The target is a PDZ domain-containing protein from Blastopirellula marina.

Target sequence: MTSWDLSRQVFGGMRLKDLEPQQRKDLGLSDDQLGLAVRHVGKYGDHAVAQKAGVQVGDVITSIAGIEDNVNESNLLARLANETKRGQEVEVTLLRNGKTQRTNFRLQ

Starting nanobody, numbered sequentially along the chain: QVQLQESGGGLVQAGGSLRLSCAASGNVSSIVVMGWYRQAPGKEREFVAGIIEENTRYADSVKGRFTISRDNAKNTVYLQMNSLKPEDTAVYYCAALTWPDYDYYWGQGTQVTVSS

Here is the predicted structure of the unmutated complex.
Amino acid sequence: MTSWDLSRQVFGGMRLKDLEPQQRKDLGLSDDQLGLAVRHVGKYGDHAVAQKAGVQVGDVITSIAGIEDNVNESNLLARLANETKRGQEVEVTLLRNGKTQRTNFRLQ
Amino acid sequence: QVQLQESGGGLVQAGGSLRLSCAASGNVSSIVVMGWYRQAPGKEREFVAGIIEENTRYADSVKGRFTISRDNAKNTVYLQMNSLKPEDTAVYYCAALTWPDYDYYWGQGTQVTVSS
């Protein structure tokens, strides 16, 4: 299974990147808060779920499926794979230009 | 690409005030955060103040004395420094954090010297 298929299954087709501690501080994130930047959003088919929900490259994910603690991208994938099911509706909270936005999408 | 140009540094007596300016040019629409850092001799560069939209943040050591503000029409941020202390002596750097990769851009720095 490729990272591409994992992104489809648990991230709605988005790929995330870790932020450095100083980047997190400058963005107003607390040390304990989830903060992963969207580096890619899928455009086609089942890979476009996050895009259709309005997620954009550069957004900072601060909550997904109730997970709000400061974990890296790999650990977030593992937790979502263990804690969510195919077809589940998940809520996403994100930071864009200093403003919080909320959306949801269905896991494929 | 973003270029940052600081101005306003100088020599001032303790208790005095200075106002720093940082003008941004180039791809200014990519800027998410603008802010000020400072570096004293023999020390690491440290955060002073930052601004995202209307939201401001300050290091504890300057809170209540320094004010960051922004003029979007001029793509310029300001640092008003009041009640200056000798410990505020440093080179002050403007910084920009840019979307989408959150890369940093830095100005050349401006010297602030506070005499007792």

All structures and binding effects here are computed estimates that only experiments could confirm.

Q: What happens when the binder takes Val33 to Thr, Asp101 to Ile and Tyr102 to Asn?

A: Predicted binding is much weaker, and no reliable pose emerges. In the starting design, CDR3's Tyr102 lies against the target's Leu19, Leu27, Ala37, Gly58 and Val60. A small, polar Asn probably cannot cover that hydrophobic patch, though the other edits may contribute. The start remains the parent, the design on which edits are made.

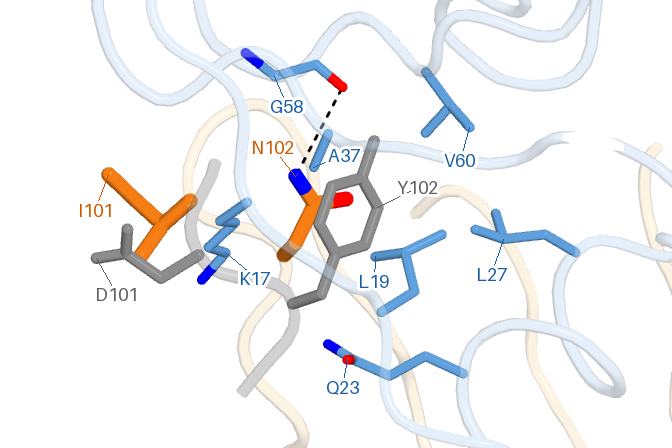
Tyr102 to Asn and Asp101 to Ile near target Lys17, Leu19 and Leu27, with old side chains gray, new ones orange and target residues blue. Only one of the repeated predictions is pictured each time, with dashes for its possible hydrogen bonds; some don't hold up in repeat predictions, and the text doesn't count them.

Q: How does the parent respond to Val33 to Ile, Ile52 to Asp and Asp101 to Gly?

A: Again predicted binding is much weaker, with no dependable pose. Ile52 in CDR2 rests on target Leu27, where a charge is likely unwelcome, and Gly could loosen CDR3. These effects cannot be separated, and the edits are dropped.

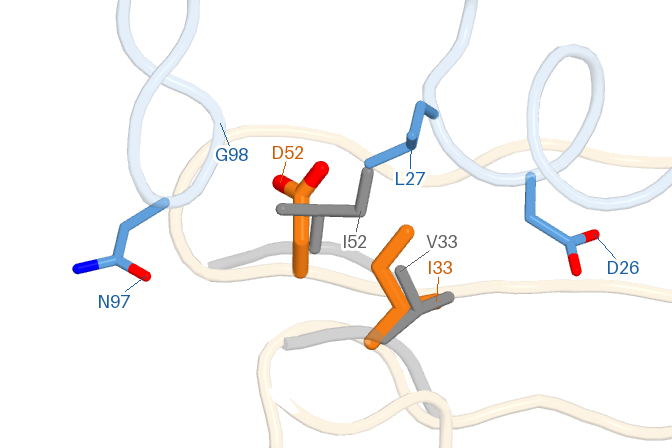
Val33 to Ile and Ile52 to Asp beside target Asp26 and Leu27.

Q: What does Ile52 to Leu do alone?

A: It gives stronger predicted binding and becomes the parent. Both side chains touch target Leu27, so the contacts do not explain the gain. Leu branches farther from the backbone and may fit more comfortably.

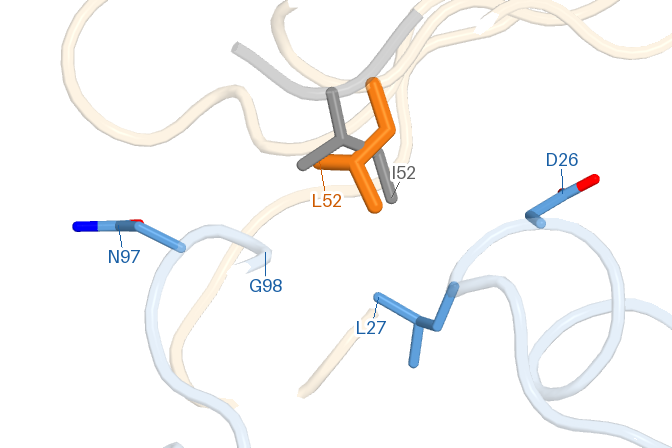
Ile52 to Leu beside target Leu27.

Q: What follows from Asp101 to Tyr?

A: Predicted binding is stronger, and the edit is kept alongside Leu52. Asp101 made a backbone hydrogen bond to target Lys17, whereas Tyr only grazes target Arg39 and Val57. The ring may cover a little more surface, but such light contact leaves the reason uncertain.

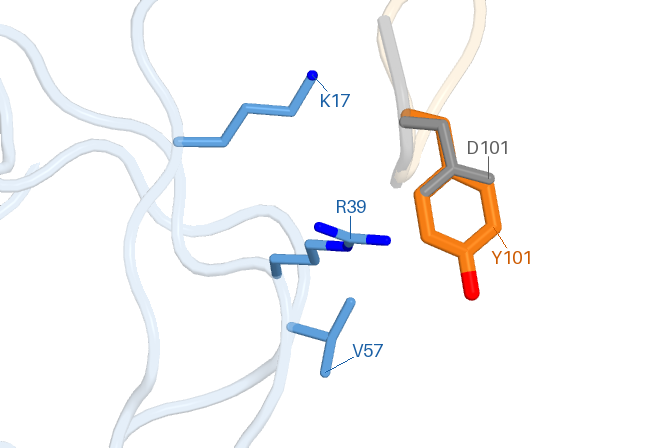
Asp101 to Tyr near target Lys17, Arg39 and Val57.

Q: How does Arg57 to Pro fare?

A: Predicted binding is weaker, so Arg stays. This CDR2 residue lies against target Lys25, hydrogen-bonds to its backbone and forms a salt bridge with target Asp26. Pro, short and unable to donate a hydrogen bond, keeps no lasting contact.

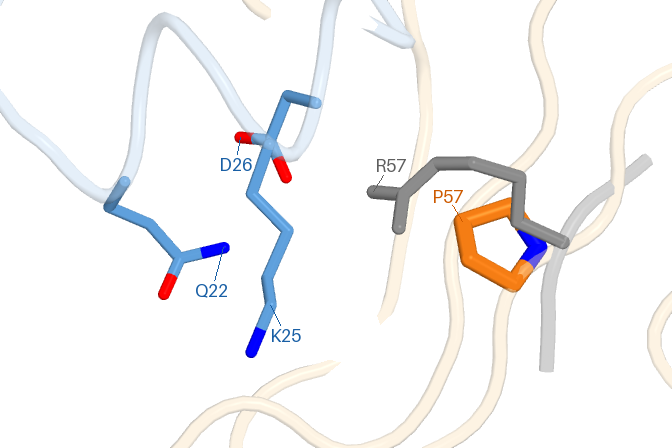
Arg57 to Pro near target Lys25 and Asp26.

Q: And Arg57 to Gln?

A: Predicted binding is about the same, and the parent stands. Gln gives up the salt bridge but still bonds to the backbone of target Lys25. Beside the Pro result, this suggests that a long hydrogen-bond donor matters more here than charge.

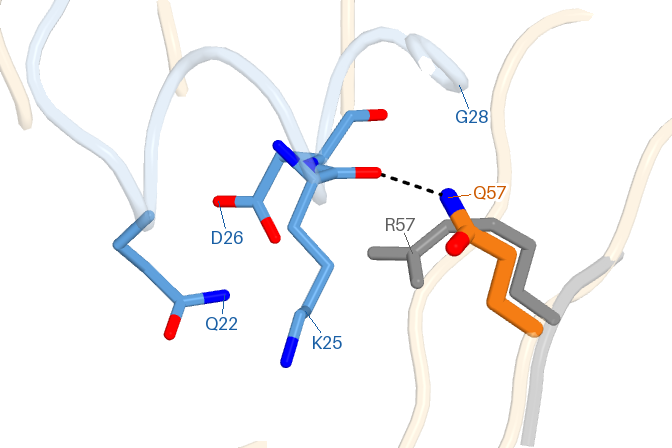
Arg57 to Gln near target Lys25 and Asp26.

Q: What comes of Leu52 to Ile, Tyr101 to Asp and Tyr102 to Leu?

A: The design is set aside with much weaker predicted binding. Leu102 retains the backbone hydrogen bond to target Gln23 but loses the whole hydrophobic patch and the bond to target Gly58. Ile52 touches target Gly98 instead of Leu27, while Asp101 regains target Lys17. Losing the ring probably hurts, but two earlier gains are also undone.

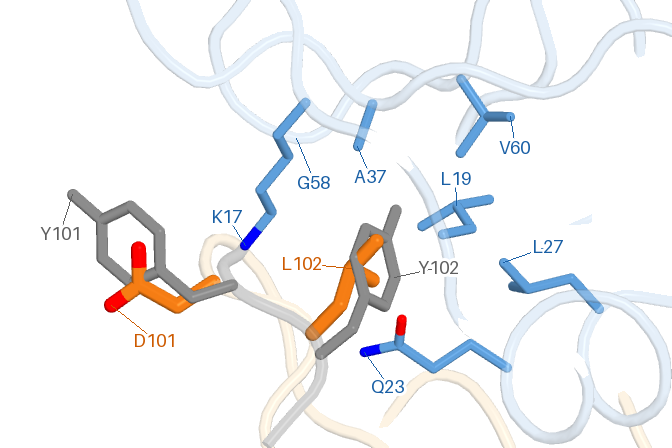
Tyr102 to Leu and Tyr101 to Asp near target Lys17, Leu27 and Gly58.

Q: What is the effect of Pro100 to Ile?

A: Predicted binding is much weaker, so Pro is retained. Pro100 sits against target Val57, while Ile merely brushes Val57 and Gly58. New contacts from binder Leu52 to target Gly98 and binder Leu97 to target Gln23 do not compensate. Proline's rigid ring may hold CDR3 in shape.

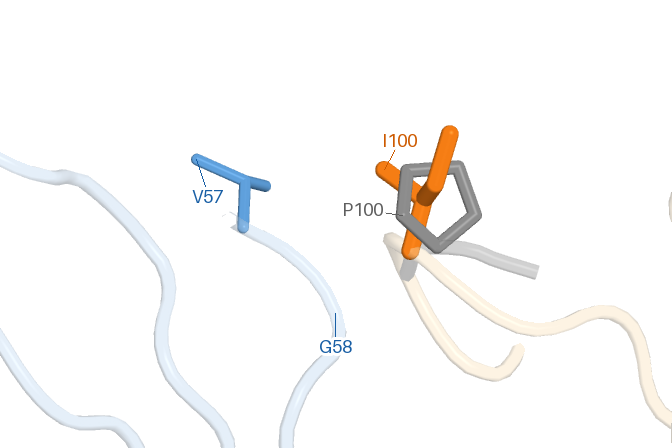
Pro100 to Ile beside target Val57 and Gly58.

Q: Where do Leu97 to Phe, Pro100 to Tyr and Tyr104 to Arg lead?

A: They lead to much weaker predicted binding and no trustworthy pose, and are discarded. In the parent, Leu97 touches target Leu27, and Tyr104 lies on target Gln23 while hydrogen-bonding to target Gln22 and Asp26. Larger side chains may crowd CDR3, although losing Pro100 could be enough.

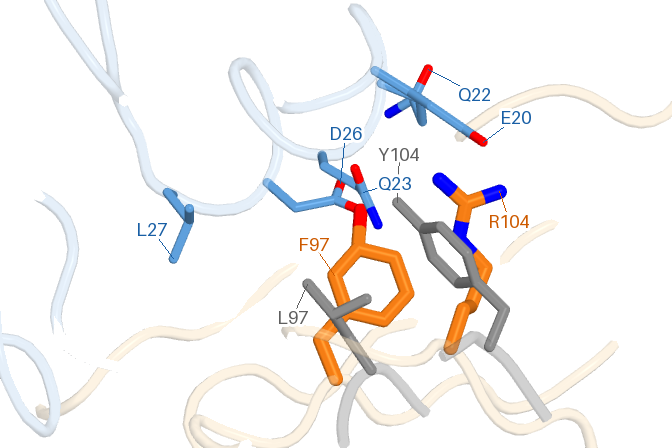
Tyr104 to Arg and Leu97 to Phe near target Gln23, Asp26 and Leu27.

Q: What does Val33 to Tyr do in CDR1?

A: It leaves predicted binding about the same and is not adopted. Tyr keeps Val's contact with target Asp26 and adds a hydrogen bond to it. However, binder Tyr37 loses its bond to target Gln22, and binder Arg57 its bond to target Lys25. Gain and losses may cancel.

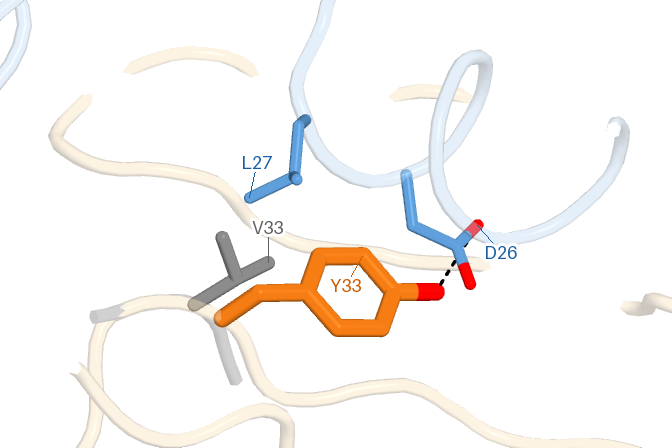
Val33 to Tyr beside target Asp26.

Q: How do Val33 to Ala, Glu53 to Gln and Asp103 to Pro fare together?

A: Predicted binding is stronger, making this the parent. Glu53 hardly reached target Asn97, but Gln, whose amide can donate, hydrogen-bonds to its backbone. Ala33 nearly lets go of target Asp26, and neither residue at 103 holds a steady contact. Binder Phe47, Leu97 and Tyr101 gain contacts with target Gln22, Gln23 and Lys17, respectively. No single edit can be credited.

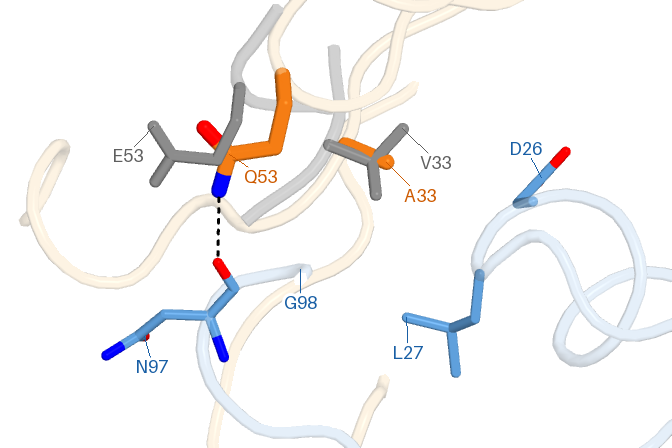
Val33 to Ala and Glu53 to Gln near target Asp26 and Asn97.

Q: What about Leu52 to Phe, Arg57 to Ser and Tyr101 to Glu?

A: Predicted binding is much weaker, and the parent is unchanged. Phe52 touches target Gly98 as well as Leu27, but Ser57 seems too short to reach target Lys25 or Asp26. Glu101 keeps the backbone bond to target Lys17 while losing the packing that Tyr now makes on target Arg39 and Val57. Either loss could contribute.

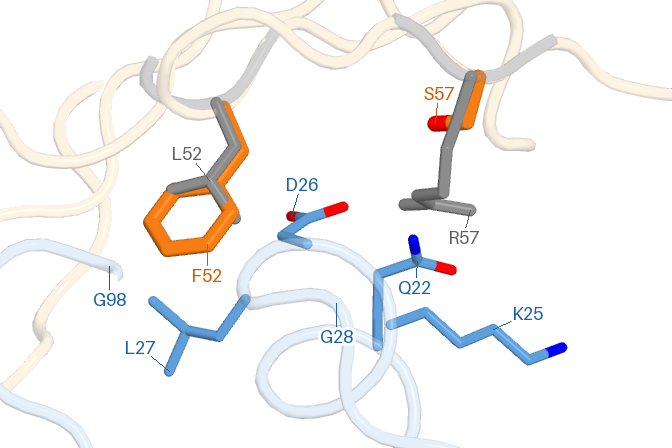
Leu52 to Phe and Arg57 to Ser near target Lys25, Asp26 and Leu27.

Q: What happens with Leu52 to Ile, Gln53 to Glu and Tyr101 to Asp?

A: Much weaker predicted binding rules out these reversions. Ile52 still meets target Leu27, but Glu53 loses the bond to target Asn97, Asp101 leaves target Arg39 and Val57, and binder Phe47 leaves target Gln22. The result agrees with the earlier single edits at 52 and 101 without isolating Gln53.

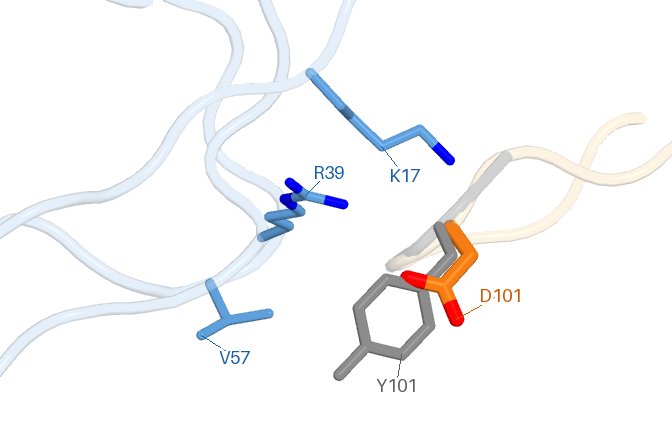
Tyr101 to Asp near target Lys17, Arg39 and Val57.

Q: What does Tyr101 to Phe change?

A: Predicted binding is essentially unchanged, and Tyr stays. Phe makes the same contacts with target Lys17, Arg39 and Val57, although binder Leu97 slips off target Gln23. The ring therefore seems to matter more than the hydroxyl.

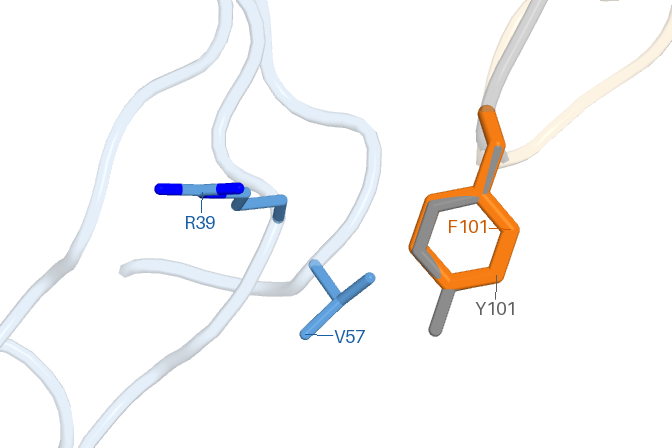
Tyr101 to Phe beside target Arg39 and Val57.

Q: How does Tyr104 to Gln fare?

A: Predicted binding is much weaker, so Tyr is kept. Gln still hydrogen-bonds to target Asp26 but loses the packing on target Gln23 and the bonds to the Gln22 and Gln23 backbone. Other contacts rearrange, and binder Arg57's salt bridge disappears. The ring probably helps seat the binder against this target helix.

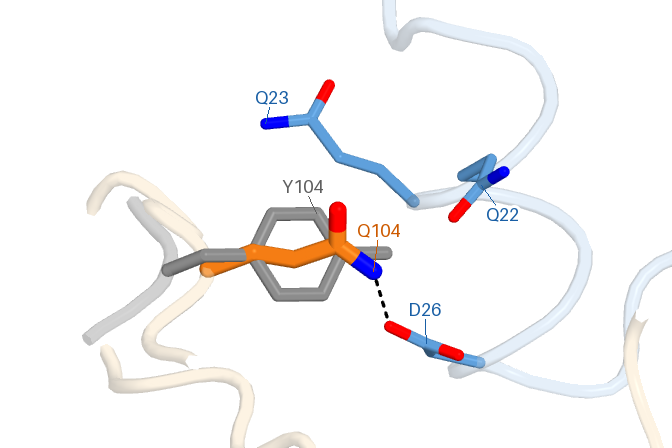
Tyr104 to Gln beside target Gln22, Gln23 and Asp26.

Q: What results from Gln53 to Val, Tyr101 to Asp and Tyr102 to Leu?

A: Predicted binding is much weaker, no credible pose is found, and the parent stands. Val's side chain cannot hydrogen-bond to target Asn97, and two neighboring rings are removed from CDR3. The losses plausibly add up, but their shares are unknown.

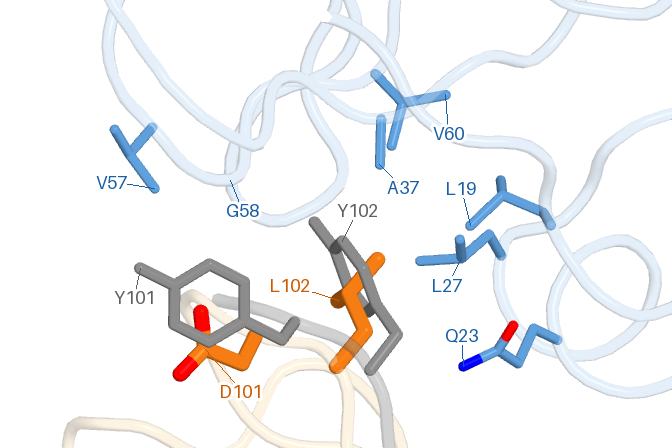
Tyr102 to Leu and Tyr101 to Asp near target Leu27, Val57 and Val60.

The best design carries Val33 to Ala, Ile52 to Leu, Glu53 to Gln, Asp101 to Tyr and Asp103 to Pro. Its predicted binding is much stronger than the start's, with a confidently modelled interface.

Final sequence: QVQLQESGGGLVQAGGSLRLSCAASGNVSSIVAMGWYRQAPGKEREFVAGILQENTRYADSVKGRFTISRDNAKNTVYLQMNSLKPEDTAVYYCAALTWPYYPYYWGQGTQVTVSS

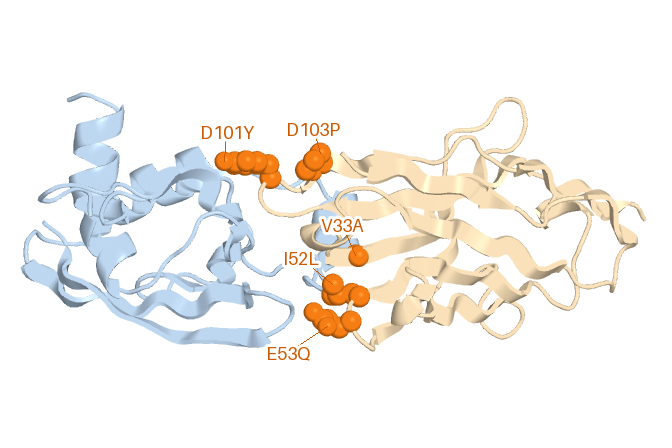
The final complex, with the target pale blue, the binder pale orange and side chains that differ from the start as orange spheres.

The predictions favor an aromatic CDR3, with Tyr102 covering the hydrophobic patch around target Leu27, Tyr104 against the helix bearing Gln22, Gln23 and Asp26, and Tyr or Phe at 101 over target Arg39 and Val57. Pro100 is preferred beside target Val57, and binder Leu97, Trp99, Tyr37 and Phe47 add supporting contacts. In CDR2, they favor Leu52 against target Leu27 and a long donor, Arg or Gln, at 57 to reach target Lys25. Gln53 and Pro103 belong to the best design but were never tested alone, and position 33 appears tolerant.

They disfavor Ile at 100, Gln at 104, Pro at 57 and Asp at 101. Replacing Tyr102 also looks risky, although it was only tried alongside other edits.